Client: My target is a DUF3024 domain-containing protein from Xanthomonadaceae, possibly just one domain of it: MIDSEELHATLRKALEDTSQVFTGHVQDADAYIAQGKDHLLAHVLDPPVLAVAVPNDHARSCKVTIDRLEGYALANSESYWLLYCPEDRLFWLAWGSDPLNLSLSGFSGTDALEVWLC

The starting design is a 75-residue minibinder: SLSAEETAELLVSMYDEGAGIEEFAEVLVENAEDYDEAEEIAEAFLEEVIDNKGEIRAFKRRTMKNVEYIMKAQQ

In silico complex, binder last:
Amino acid sequence: MIDSEELHATLRKALEDTSQVFTGHVQDADAYIAQGKDHLLAHVLDPPVLAVAVPNDHARSCKVTIDRLEGYALANSESYWLLYCPEDRLFWLAWGSDPLNLSLSGFSGTDALEVWLC
Amino acid sequence: SLSAEETAELLVSMYDEGAGIEEFAEVLVENAEDYDEAEEIAEAFLEEVIDNKGEIRAFKRRTMKNVEYIMKAQQ
């Protein structure tokens, strides 16, 4: 069990390096990144909550590397969730209404903002 | 090249067989007239195979990122 301060620190540290965020579709990369960080931080869960997610049928067909995520939801906006999996140390994007019954599309990475913004 | 409707139908069958973002983008670039048409076809196909609007938006974003990459490489 990871405490809330450690989880929030993990997210803040990951937000220090946003170099994986795709910005080729925008004119002002710095503004896009700043707005994305503001959006993510406005949706951070305090405290983070336990999360369970499994790949949907398509993600399983794509040979996603995880069968079941047991971890923490760090942020949520409507039906989408930023998860952290301690086992693989990756952030994952997940979908659903119940943090204990979420669906994975296979989007993950070490850059939390890249995962959040897609 | 396929029509927009035929392209969407192919993409649906590819999704059902486990094809990924890169394969979708290649089909879109080959068959769509331009970036805007590719995006319209991608939206239509994703709405057919995915229920969650946030997930549709995420898949579309990653697909169109690859479409843009391929189109720029062809210029």

Where does it sit?

Consultant: The binder's fourth helix lies across the target's W95, F107 and C118, reaching F22 at one end and N56 and S105 at the other. The binder's Y15 and A19 meet target H58. All structures and binding verdicts here are predictions from a modeled interface, with nothing measured.

Client: The first variant is R62->E + K65->E, in helix 4. R62 lies against target F107 and C118 and forms a salt bridge with E114, while K65 touches target F22.

Consultant: The calculation strongly disfavors it, and no reliable pose emerges. Two new acids near target E114 probably cause repulsion, though their effects can't be separated.

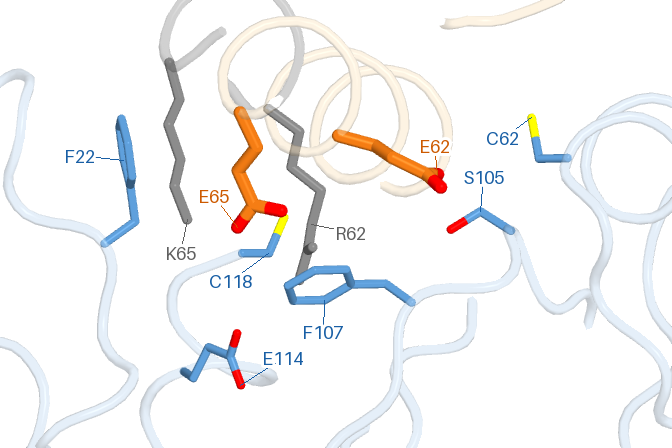
R62->E + K65->E near target F22, F107 and E114, with old side chains gray, new ones orange and target residues blue. The close-ups each come from a single predicted structure, whose polar contacts are dashed; the text counts only contacts that most of the models share.

Client: What about E55->S + R62->K? E55, also in helix 4, hydrogen-bonds to target N56 and S105 and rests against W95.

Consultant: This is inferior by the score, and its placement is uncertain. Serine may be too short for those bonds, or lysine may poorly replace arginine's broad, flat tip.

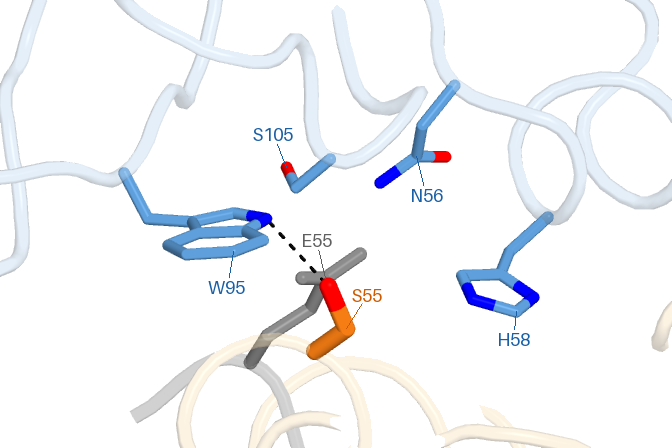
E55->S beside target N56, W95 and S105.

Client: And A58->V + R61->Y, on the same helix? A58 nestles against target W95, F107 and C118. R61 hydrogen-bonds to target H25 and Y32 and touches C118.

Consultant: The score is essentially level, so the starting sequence remains the working design. In a shifted pose, V58 meets target L93 and C118, while Y61 contacts target F22, F107 and C118 and bonds to F22's backbone. Gains and losses may cancel.

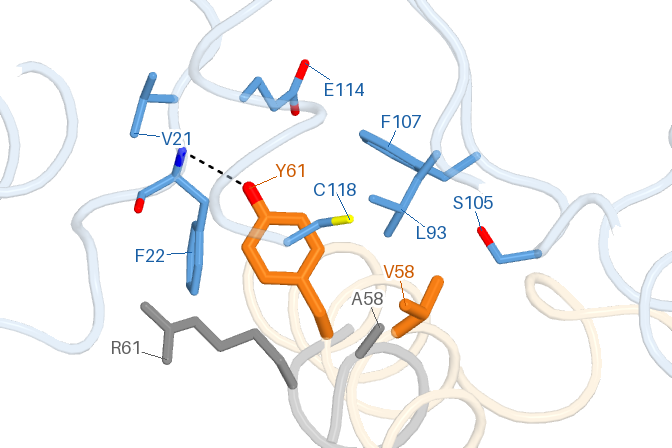
A58->V + R61->Y among target F22, L93, F107 and C118.

Client: How does E55->R + K65->E fare, changing the partners of target N56, S105 and F22?

Consultant: It is far inferior by the score, with no dependable pose. Both mutations reverse a charge, and either could upset the polar pairing along the helix.

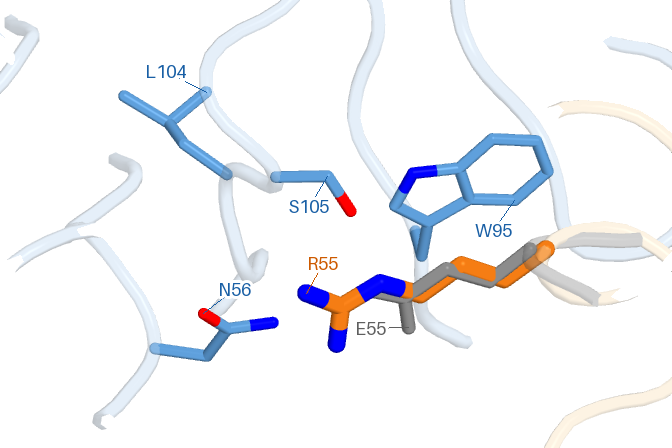
E55->R overlaid on the working design's pose, near target N56, W95 and S105.

Client: Consider G54->R + R61->L. G54, in helix 4, only grazes target W95, and R61 has those bonds to target H25 and Y32.

Consultant: The calculation strongly favors this pair, which enters the working design. R54 lies against target Y80 and W95 and hydrogen-bonds to the backbone of W116 and C118. L61 touches target F22, H25 and C118. The pose shifts, letting the binder's A19 and I21 backbones bond to target S61. Arginine plausibly fills space that glycine leaves empty, but this variant alone can't assign credit.

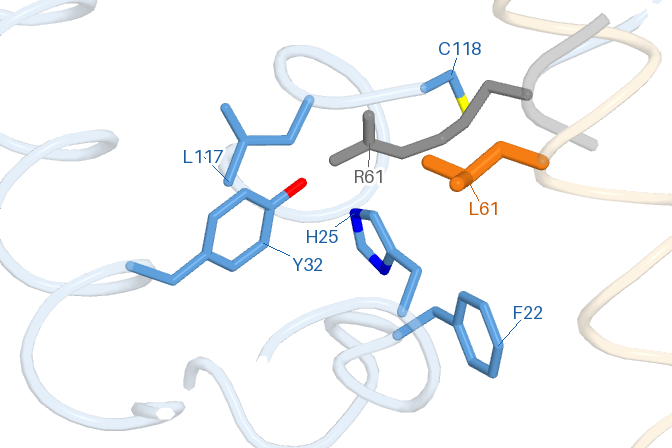
R61->L near target F22, H25, Y32 and C118.

Client: Next is R57->Q + L61->F. R57, in helix 4, now bonds to the backbone of target L117 and C118, and L61 sits as you describe.

Consultant: By the score, it is much inferior. Q57 makes no lasting contact, F61 misses target F22, and the pose moves, breaking the bonds to target S61. Glutamine's shorter reach or the ring's bulk could be responsible.

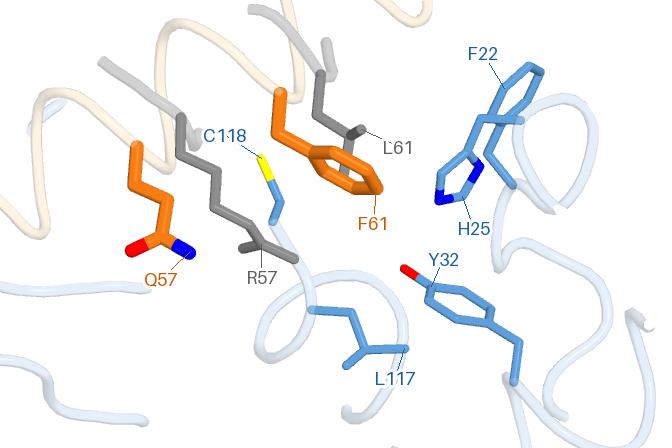
R57->Q + L61->F with target F22, H25, L117 and C118.

Client: What of E68->Y? That glutamate, late in helix 4, leans on target F22.

Consultant: It is disfavored by the calculation. Y68 reaches target F22 and G24, but hydrogen bonds to target H58 and S61 are rearranged or lost. Extra contact at this end may tug the other out of position.

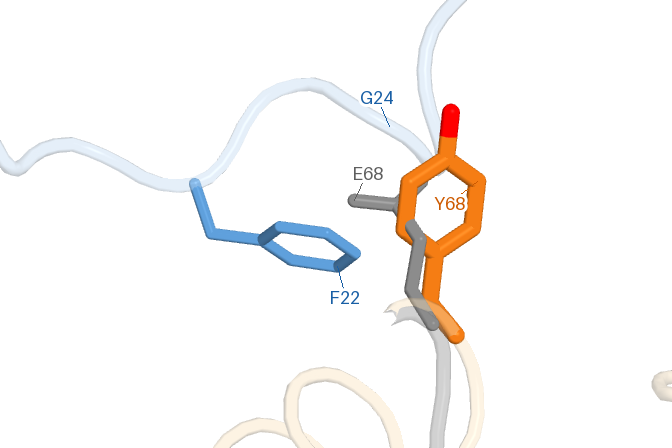
E68->Y beside target F22 and G24.

Client: And A19->D, in the loop whose backbone bonds to target S61?

Consultant: The calculation is about indifferent, so A19 stays. Aspartate keeps the same bond, which presumably depends little on the side chain.

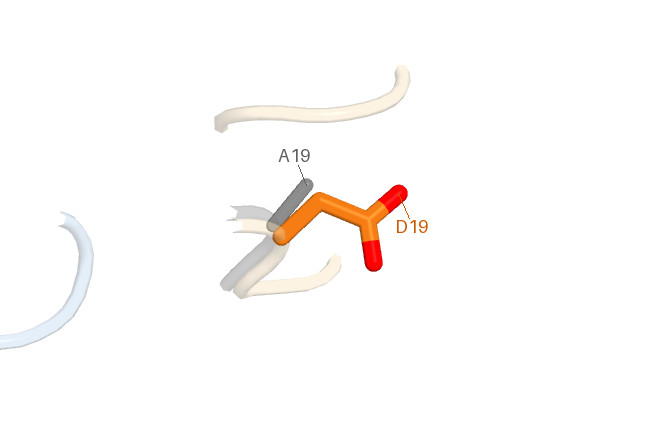
A19->D, with no target residue close enough to be drawn.

Client: How about F59->D? This helix 4 ring sits among target H58, C62, S105 and F107.

Consultant: That is heavily disfavored by the calculation, and the binder finds no convincing placement. It likely removes central nonpolar packing and puts a charge where water has little access.

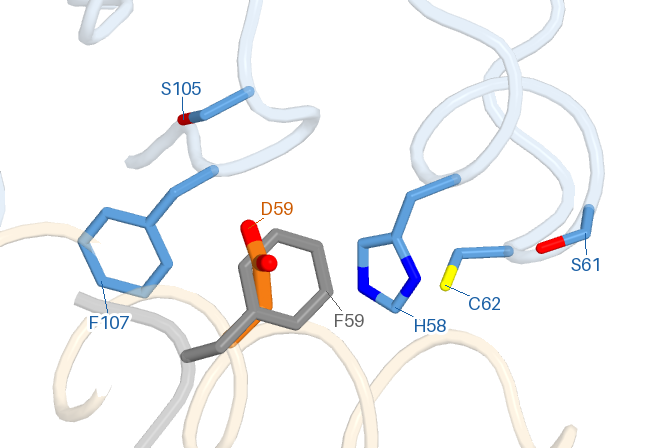
F59->D amid target H58, C62, S105 and F107.

Client: Take I21->N, in helix 2, where I21 shares a backbone-to-backbone hydrogen bond with target S61.

Consultant: The variant comes out far inferior by the score. N21 just brushes target F107, and the binder's A19 and F24 also lose hold of target S61. Isoleucine may provide nonpolar packing that keeps this backbone positioned.

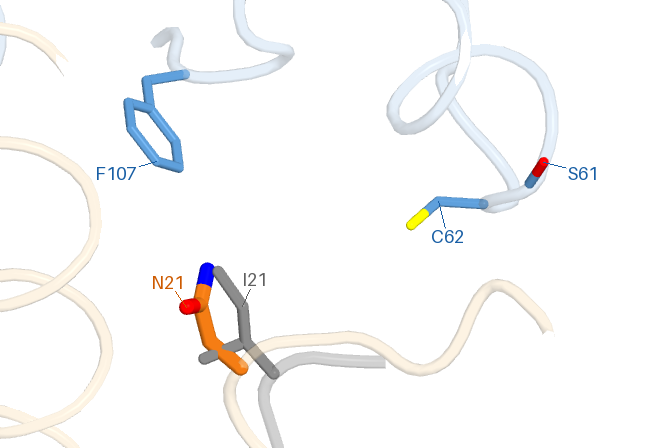
I21->N near target S61, C62 and F107.

Client: What happens with L61->R, returning to the original residue? The leucine contacts target F22, H25 and C118.

Consultant: Arginine is superior by the score and joins the working design. It keeps those contacts and adds hydrogen bonds to target Y32 and the L117 backbone, while binder K65 gains a salt bridge to target E114. Its long stem and polar tip seem to suit this mixed surface. Only G54->R now differs from the start, so the earlier gain traces to that mutation.

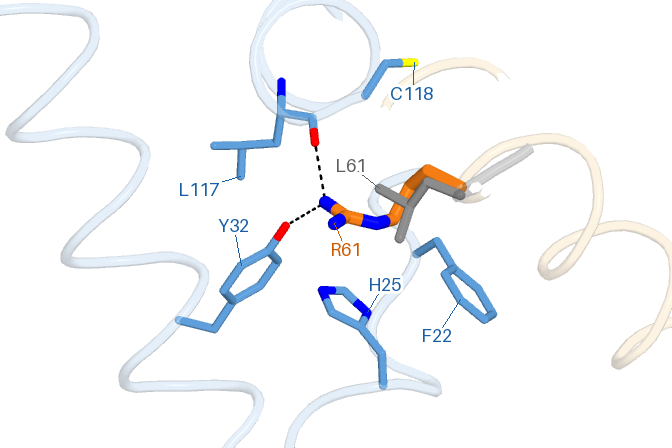
L61->R among target F22, H25, Y32 and L117.

Client: Then R54->F? R54 lies on target Y80 and W95 and bonds to the W116 and C118 backbone.

Consultant: The calculation disfavors it sharply. Phenylalanine still touches both rings but cannot make those bonds, and binder R57 and R62 lose their bonds to the target backbone too. Filling the space is apparently insufficient without hydrogen-bond donors.

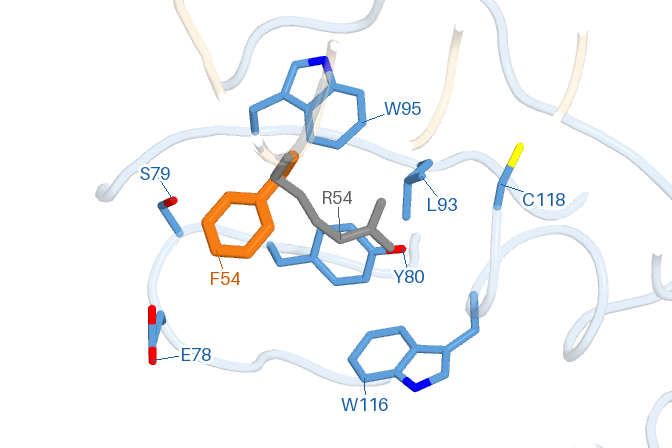
R54->F beside target Y80, W95, W116 and C118.

Client: And R62->H + K65->Q? Besides their packing, both old residues pair with target E114, and they bond to the backbone of target S108 and Q20, respectively.

Consultant: This one is inferior by the score. Their packing against target F107, C118 and F22 survives, but the salt bridges and backbone bonds go, suggesting that positive charge and reach matter here.

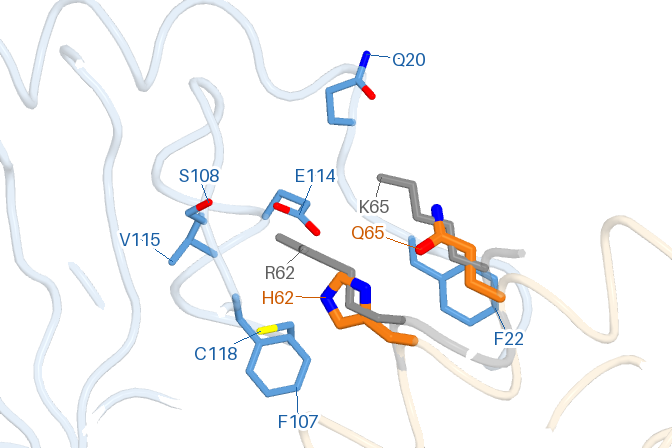
R62->H + K65->Q near target Q20, F22, S108 and E114.

Client: What about E55->R + E68->D? E55 still bonds to target N56 and S105, and E68 touches target F22.

Consultant: It is strongly disfavored by the calculation, leaving no trustworthy pose. Every variant replacing E55 shares that problem, which casts suspicion on this position, although each carries a second mutation.

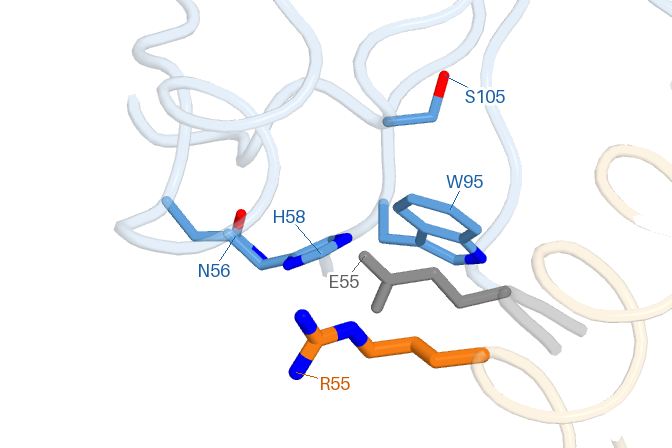
E55->R with target N56, H58, W95 and S105.

Client: Suppose K65->Y comes alone, replacing the lysine that contacts target Q20, F22 and E114.

Consultant: Tyrosine is inferior by the score, and by a wide margin. It retains only target F22, and binder R54 and R57 each lose a bond to the target backbone. A neutral ring probably can't stand in for the charge beside target E114.

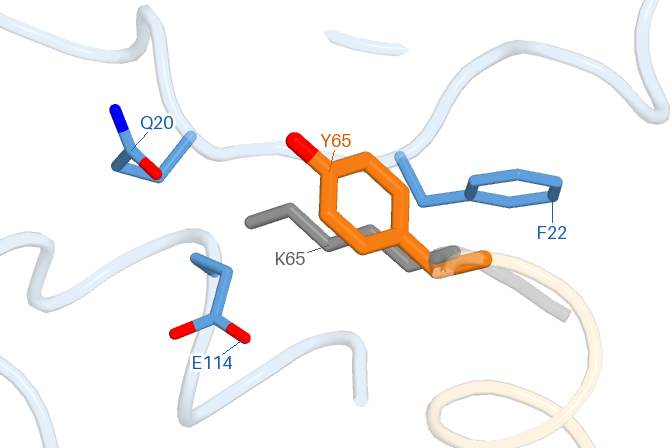
K65->Y beside target Q20, F22 and E114.

Client: And I21->Q + Y35->S? I21 has its backbone bond to target S61, and Y35, in helix 3, touches target F22.

Consultant: The calculation strongly disfavors the pair. Q21 keeps the bond and adds contact with target C62, while S35 has no stable partner. The contacts hardly explain so large a drop, so the binder's own packing may suffer.

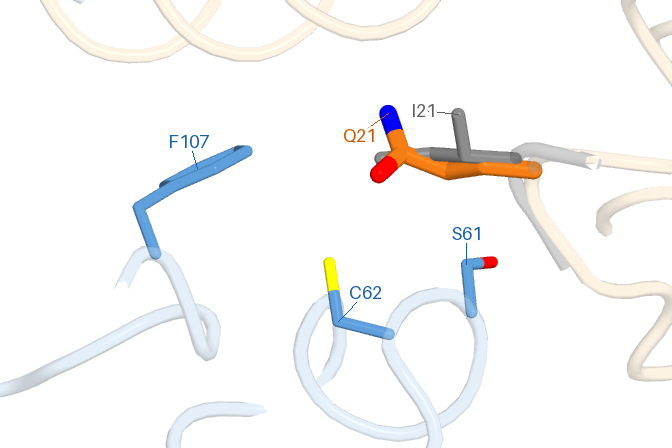
I21->Q near target S61, C62 and F107.

Client: Which design is best overall?

Consultant: The start plus G54->R, far superior to the original by the score: SLSAEETAELLVSMYDEGAGIEEFAEVLVENAEDYDEAEEIAEAFLEEVIDNKREIRAFKRRTMKNVEYIMKAQQ

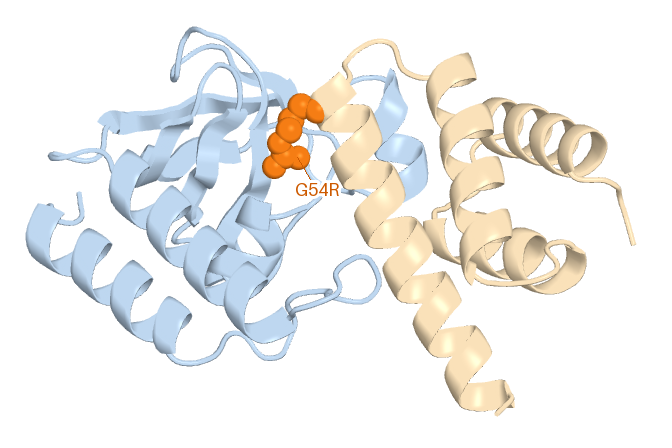
The final complex, with the target pale blue, the binder pale orange and the G54->R side chain as orange spheres.

Client: So what does this target want from a binder?

Consultant: The predictions favor a fourth helix that combines packing with long, positive hydrogen-bond donors. The clearest cases are R54, lying on target Y80 and W95 while reaching the W116 and C118 backbone, and R61, reaching target Y32. Position 59 suits a nonpolar ring against target H58 and F107, and position 65 a lysine near target E114. Paired mutations support keeping E55, R57 and R62, with less certainty about each. Outside that helix, isoleucine is preferred at binder position 21, while position 19 tolerates aspartate.

The predictions argue against acids at binder position 59 or at 62 and 65 together, polar replacements for I21, and aromatic rings at 54, 65 or 68, which keep local packing but cost hydrogen bonds.